The target is a cupin type-2 domain-containing protein: MPDDQPCRPIALPAASAPPRTKPSNYPEPFFSRMAGREKRPLGDLFGLRNFGVNLTRLVPGGESALLHRHSRQDEFVYILEGEPTLVTDQGEVALSPGHCAGFPAGGVAHQLVNRTGRDVVYLEIGDRTPGDEGSYPHDDLQATLGPDGKWIFTHKDGQPY

The starting antibody Fv: VH: QVQLVQSGAEVKKPGASVKVSCKAFGYYFIYYFTHWVRQAPGQGLEWVGWIAFKWDLINYAQKFQGRVTMTRDTSISTAYMELSRLRSDDTAVYYCARGGNGARSMAIWGQGTMVTVSS VL: DIQMTQSPSSVSASVGDRVTIACRASESKYNYLNWYQQRPGKAPQLLIYAATRLQSGVPSRFSGSGSGTDFTLTINSLQPEDFATYYCQQGSSSSWTFGGGTKLEIK

Folding the sequences together gives this model.
């Protein structure tokens, strides 16, 4: 059989898409901090190249990411289930199903946090503009998007983890 | 060398309480659920509850509401399950298990603690 | 609560056989159906998560399939060490439920 060359579907039930096997690209201890997050990479299943689309679940206590912002990439989220807290460097907003939020490049630092005993499910969209950098106001971490499309993480002083 | 190590077997009288401990090794304890699952002799697996250590979030199976208390001590990476007002049908092996990364599975299990309730 | 119906309750098979175990959930939106193996006297071990994902270290003769409400664990080319009881399990937002178990006996 041709290895890793599947036929791409035109449509499929999003909830039945298989989850991503690697939970996070962050180094420890941030890798473990993402233990409550699960991503289903819908965009990749359809071969989308210019932006990512994930169906993302946060179990109770889960976090979508560290509090962060992007220098070049936009993000958008749409809440499908549960009641996450949107945490920003300018305050917190309670969200519920049907709420959405957008995060332009260079805007507020943001994350979703599930402080409830029920799952949160949301649609997460991010573009793939090259040359992006991630910054983290509260954590000793910085990120640079490499030319191969993989994130490189270091301490803020540039030392590797 | 991710593992869970549980306290030793207990023999109790009806009406007493039991507290089982579960010590975690090799992972960042505070980022994962700890589940408790029991198995009566010759029977299947029965979920008792979970504790997530962020935000003091706990969820007990309805059957155990009012009799079970789950706690933790993050300084020693240890979870506890206490079951009160014991009955003979609480005789079982009690397992702790670590939840998987978001997948709502139980990937790492303790060795089990036998709790025997007899007159 | 999600109800889990697992069948058969027991099965006898020979080394080399293909064995199929079924699990039906009363509801399942996200295919959070997991399979566990429990050897006598031991704790359960995760085999399959998210209906189809093979847990690290589990032999490739094990596979999971299904979606929605109907799920299957398949063991291709049964080995003597596969003597065990198998459980399906689902975790939904408010409940965590195991199937009744399937005892697999090797002839």
């Amino acid at each position: 059989m041709p290895d890793d060359q599947p036929c791409r579907p035109i449509a499929l039930p999003a909830a039945s898409a298989p989850p991503r096997t690697k939970p996070s690209n962050y180094p420890e201890p941030f890798f473990s901090r993402m233990a409550g997050r699960e991503k289903r990479p819908l965009g990749d299943l359809f071969g989308l190249r210019n932006f990512g689309v994930n169906l993302t679940r946060l179990v109770p206590g889960g976090e979508s990411a560290l509090l962060h912002r992007h220098s070049r990439q936009d993000e958008f989220v749409y809440i499908l289930e549960g009641e996450p807290t949107l945490v920003t460097d300018q305050g917190e907003v309670a969200l519920s199903p049907g709420h959405c939020a957008g995060f332009p490049a260079g805007g507020v630092a943001h994350q979703l946090v599930n402080r409830t005993g029920r799952d949160v499910v949301y649609l997460e969209i991010g573009d793939r503009t090259p040359g992006d950098e991630g910054s983290y106001p509260h954590d000793d971490l910085q990120a640079t998007l490499g030319p191969d499309g993989k994130w490189i993480f270091t301490h803020k002083d540039g030392q590797p983890y | 060398q991710v593992q869970l190590v549980q306290s030793g077997a207990e023999v109790k009288k009806p009406g007493a309480s039991v507290k089982v401990s579960c010590k975690a090794f090799g992972y960042y304890f505070i980022y994962y659920f700890t589940h408790w699952v029991r198995q009566a002799p010759g029977q299947g697996l029965e979920w008792v509850g979970w504790i997530a250590f962020k935000w003091d979030l706990i969820n007990y199976a309805q059957k155990f509401q009012g009799r079970v208390t789950m706690t933790r001590d993050t300084s020693i990476s240890t979870a506890y399950m206490e079951l009160s007002r014991l009955r003979s049908d609480d005789t079982a092996v009690y397992y702790c298990a670590r939840g998987g990364n978001g997948a709502r599975s139980m990937a790492i299990w303790g060795q089990g603690t036998m709790v025997t309730v007899s007159s | 609560d999600i109800q889990m119906t697992q069948s058969p309750s027991s099965v006898s098979a020979s080394v080399g056989d293909r064995v199929t175990i079924a699990c039906r959930a009363s509801e399942s939106k996200y295919n959070y159906l997991n399979w566990y193996q429990q050897r006598p006297g031991k704790a359960p071990q995760l085999l399959i998560y998210a209906a189809t994902r093979l847990q690290s270290g589990v032999p490739s003769r094990f596979s999971g399939s299904g979606s929605g409400t109907d799920f299957t664990l398949t063991i291709n080319s049964l080995q003597p060490e596969d003597f065990a009881t198998y459980y399906c399990q689902q975790g939904s937002s408010s409940s965590w439920t195991f199937g009744g178990g399937t005892k697999l006996e090797i002839k």

The target site is largely loops, including P18–T21, V59–G61 and N114–D119, with a helical patch at P29, S32 and R33 and charged strand residues E38, R40, R57 and E81. Binder residues are marked heavy or light and numbered sequentially along each chain. All structures and binding effects here come from computation, not experiment.

### Round 1: heavy 28

The mutation is Y to K at heavy position 28, where tyrosine rests against target E28, P29 and S32. Once it is made, the predicted interaction is severely undermined. No reliable pose emerges, so I can only infer that the ring is missed. The starting design remains the current lead.

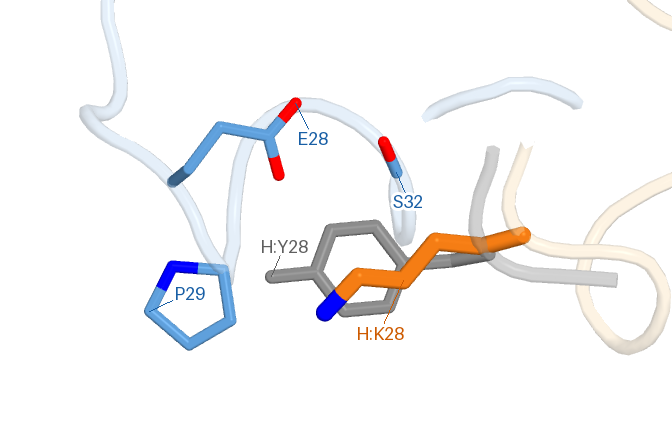
Heavy Y to K at 28 by target E28, P29 and S32, with the old side chain gray, the new orange and the target blue. The close-ups each come from a single predicted structure, whose polar contacts are dashed; some don't hold up in repeat predictions, and the text doesn't count them.

### Round 2: heavy 28, light 29

Y to D at heavy position 28 comes with K to I at light position 29, whose lysine salt-bridges target E81. I'd call the pair a big loser for predicted binding. Again the pose is uncertain; losing the ring, the bridge or both could be responsible.

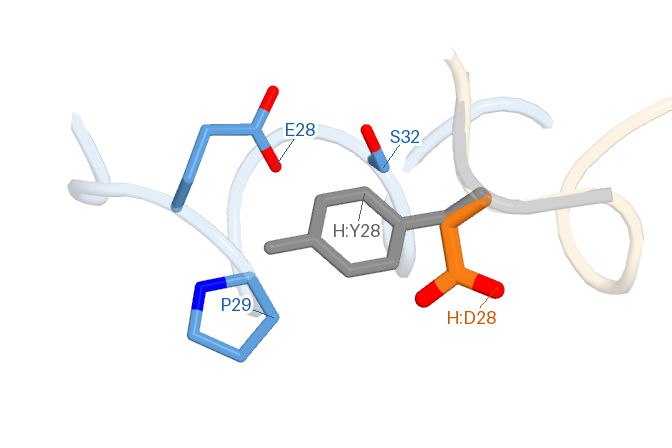
Heavy Y to D at 28, overlaid on the earlier pose, by target E28, P29 and S32.

### Round 3: heavy 55 and 104

This pairs W to F at heavy position 55 with R to Y at heavy position 104. The tryptophan touches target G61, V113 and R115; the arginine salt-bridges target D119 but sits near positively charged R57. The pair is modelled as affinity-enhancing and becomes the current lead.

Heavy F55 keeps the same neighbours, while heavy Y104 lies against target R57, V59 and D119, hydrogen-bonding to D119. The heavy backbone also trades a G102 bond to target A35 for an A103 bond to target E38. Relieved charge repulsion is plausible, but neither mutation is tested alone.

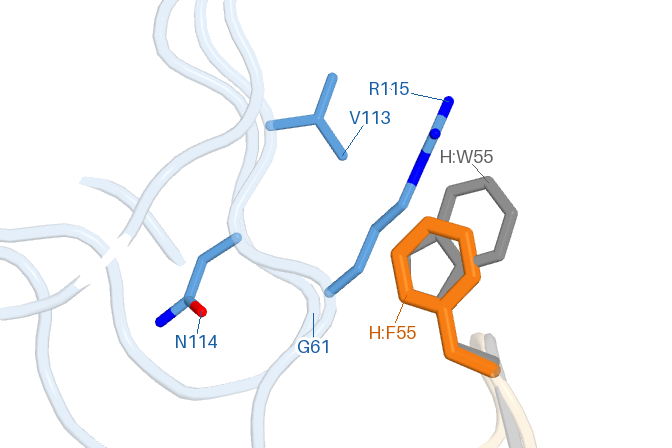
Heavy W to F at 55 by target G61, V113, N114 and R115.

### Round 4: light 53

R to S at light position 53 replaces a side chain that touches target T21 and hydrogen-bonds to the P19 backbone. The computed verdict is neutral, so the current lead stays. Serine only grazes P19, suggesting the arginine's contacts add little overall.

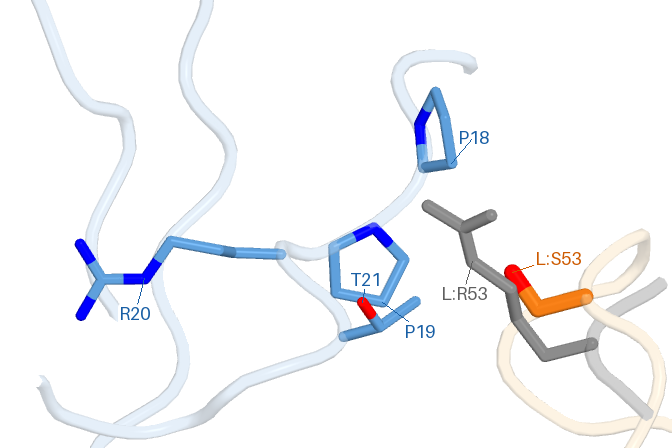
Light R to S at 53 by target P18–T21.

### Round 5: heavy 28

Y to W at heavy position 28 enlarges the ring facing target E28, P29 and S32. This binder is predicted to perform like the current lead and isn't kept. Tryptophan loses E28 but still covers P29 and S32, which may be what matters.

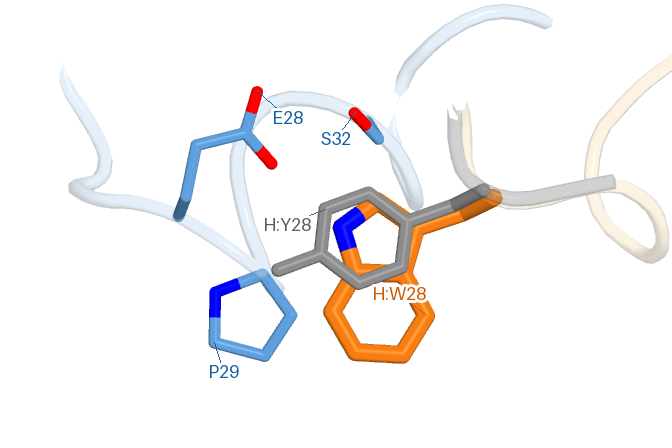
Heavy Y to W at 28 by target E28, P29 and S32.

### Round 6: light 93

Next is S to K at light position 93, which nestles against target P60 and R118. With this change, the modelled interaction is weakened. Lysine finds no lasting contact, perhaps because it is too long or is repelled by R118.

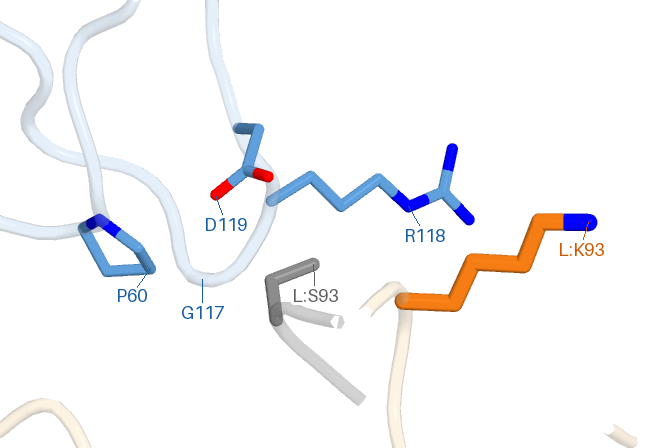
Light S to K at 93 by target P60 and G117–D119.

### Round 7: heavy 106

M to L at heavy position 106 changes a residue with no persistent target contact. I'd call it a winner for predicted binding, and it joins the current lead.

Leucine makes no lasting contact either. Elsewhere, light Y30 gains contact with target L55 and a backbone hydrogen bond to R57, but loses its R57 packing and E81 hydrogen bond. Light Y32 gains target P19 and loses its E38 bond. Branched leucine may reseat the loops, though these trades don't clearly explain the improvement.

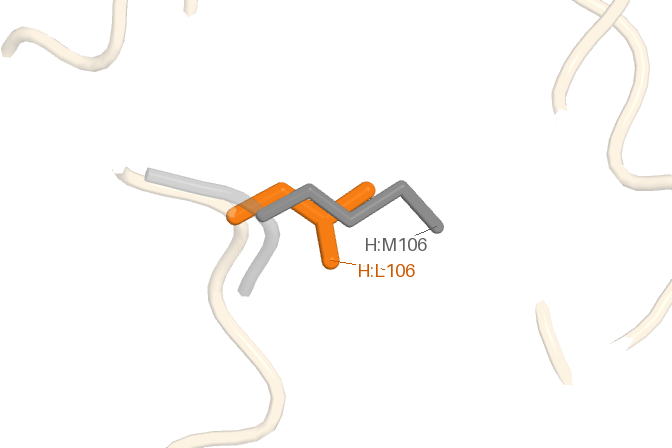
Heavy M to L at 106, with no target residue near enough to draw.

### Round 8: heavy 101

N to Y at heavy position 101 replaces a residue that just brushes target A35 and V59. The mutation is computed to be affinity-reducing. Tyrosine reaches target P23, but light Y30 loses its bond to target R57, and light Y32 its target P19 contact and R40 bond. The added bulk may shift the light chain.

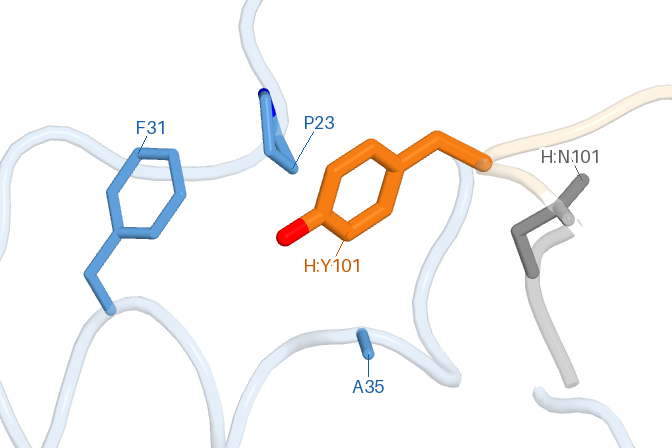
Heavy N to Y at 101 by target P23, F31 and A35.

### Round 9: heavy 52 and 101

N to Y at heavy position 101 returns with A to S at heavy position 52, where alanine has no regular target partner. The predicted verdict is unfavorable. Serine skims target P60 and tyrosine meets P23 and A35, but hydrogen bonds from heavy K54 to target G61 and light Y30 to target R57 disappear. Given round 8, I suspect the tyrosine.

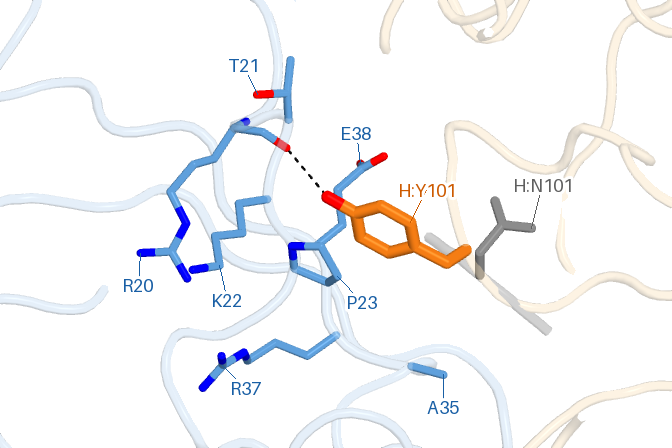
Heavy N to Y at 101 by target R20–P23, A35, R37 and E38.

### Round 10: light 31

N to D at light position 31 alters a hydrogen-bond partner of target R57. The variant is expected to match the current lead, which stands. Aspartate forms no salt bridge with R57 and only brushes target R40, so the original bond seems dispensable.

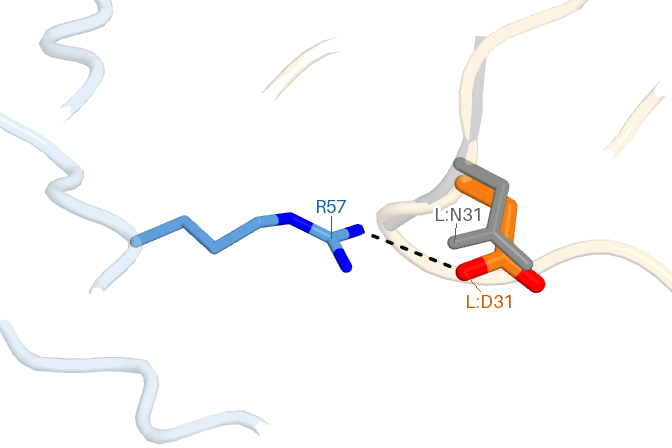
Light N to D at 31 by target R57.

### Round 11: heavy 101 and 102

N to Y at heavy position 101 now accompanies G to S at heavy position 102, whose backbone hydrogen-bonds to target R57. Once both are made, the predicted interaction suffers. Tyrosine touches target P23, while serine loses the R57 bond and scarcely reaches E38. Tyrosine alone is already a setback, so serine's share is unclear.

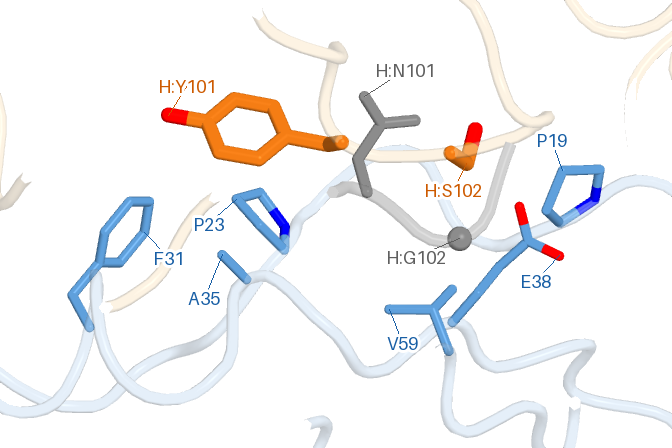
Heavy N to Y at 101 and G to S at 102 by target P19, P23, F31, A35, E38 and V59.

### Round 12: heavy 28

Y to P at heavy position 28 revisits the ring beside target E28, P29 and S32. I'd call this a loser for modelled binding. Proline retains only S32, which fits the idea that this patch prefers a broad aromatic face.

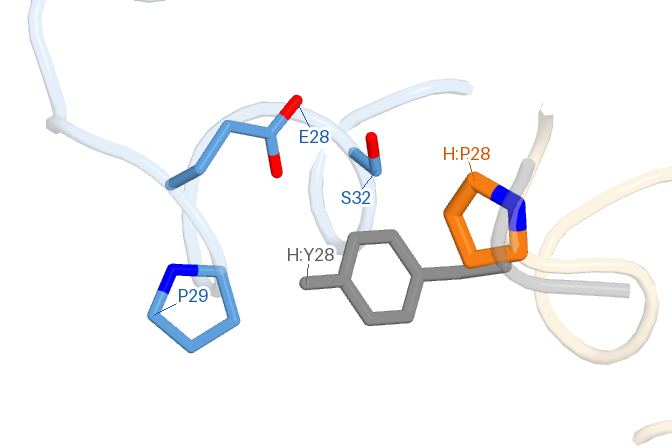
Heavy Y to P at 28 by target E28, P29 and S32.

### Round 13: heavy 54

K to R at heavy position 54 swaps a residue that salt-bridges target E63 and hydrogen-bonds to the G61 backbone. The prediction is affinity-neutral, and lysine stays. Arginine preserves both interactions and lies against E63, but its proximity to positive target R33 may cancel any benefit.

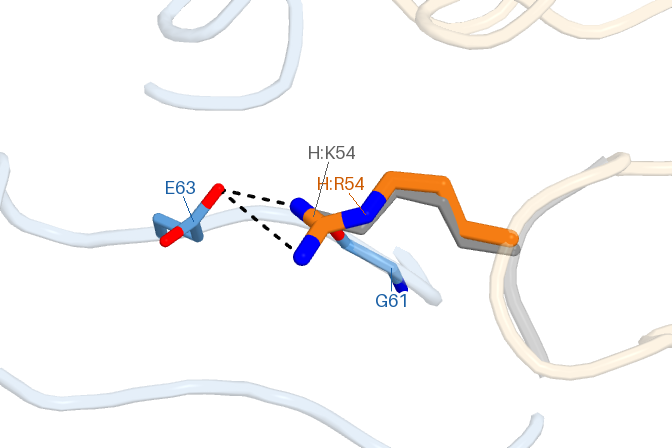
Heavy K to R at 54 by target G61 and E63.

### Round 14: heavy 31

Y to R at heavy position 31 replaces a ring lying against target S32 and R33. This binder is predicted to fall far short of the current lead. Arginine keeps both neighbours and adds hydrogen bonds to S32 and the P29 backbone, while heavy Y28 loses target E28 and light-chain contacts shift. Trading a ring for positive charge beside R33 probably outweighs the new bonds.

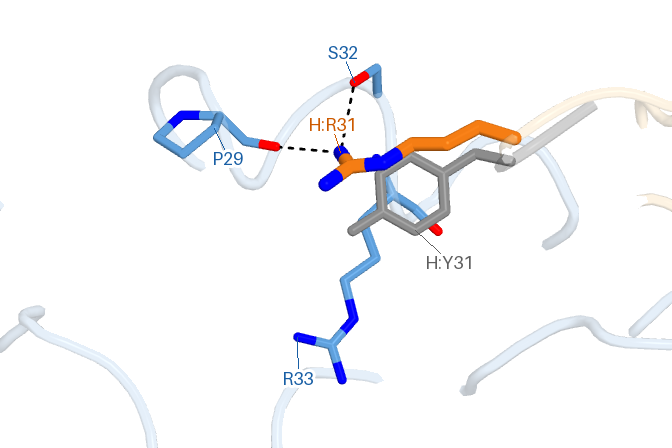
Heavy Y to R at 31 by target P29, S32 and R33.

### What this target wants

The best design carries W to F at 55, R to Y at 104 and M to L at 106, all heavy, and is predicted to bind far better than the start: VH: QVQLVQSGAEVKKPGASVKVSCKAFGYYFIYYFTHWVRQAPGQGLEWVGWIAFKFDLINYAQKFQGRVTMTRDTSISTAYMELSRLRSDDTAVYYCARGGNGAYSLAIWGQGTMVTVSS VL: DIQMTQSPSSVSASVGDRVTIACRASESKYNYLNWYQQRPGKAPQLLIYAATRLQSGVPSRFSGSGSGTDFTLTINSLQPEDFATYYCQQGSSSSWTFGGGTKLEIK

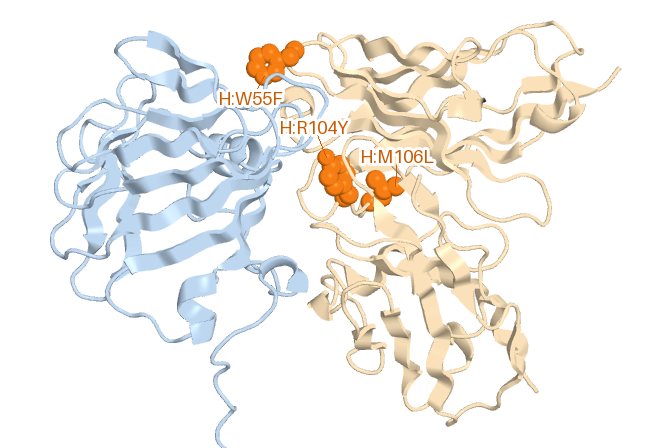
The final complex, target pale blue and binder pale orange, with mutated side chains as orange spheres.

The predictions favor aromatics at heavy 28 and 31 against the target's helical patch, K or R at heavy 54 facing target E63, and small, polar serine at light 93. They also favor heavy F55 and Y104 as a pair, and leucine at heavy 106, away from direct contact. Heavy F33 and W50 cover target P60, and light Y30 and Y32 lie along the charged strands, though these go untested. Light 31 and 53 tolerate the substitutions tried.

They argue against losing the ring at heavy 28, adding a bulky tyrosine at heavy 101, or placing positive charge near target arginines at heavy 31 or light 93.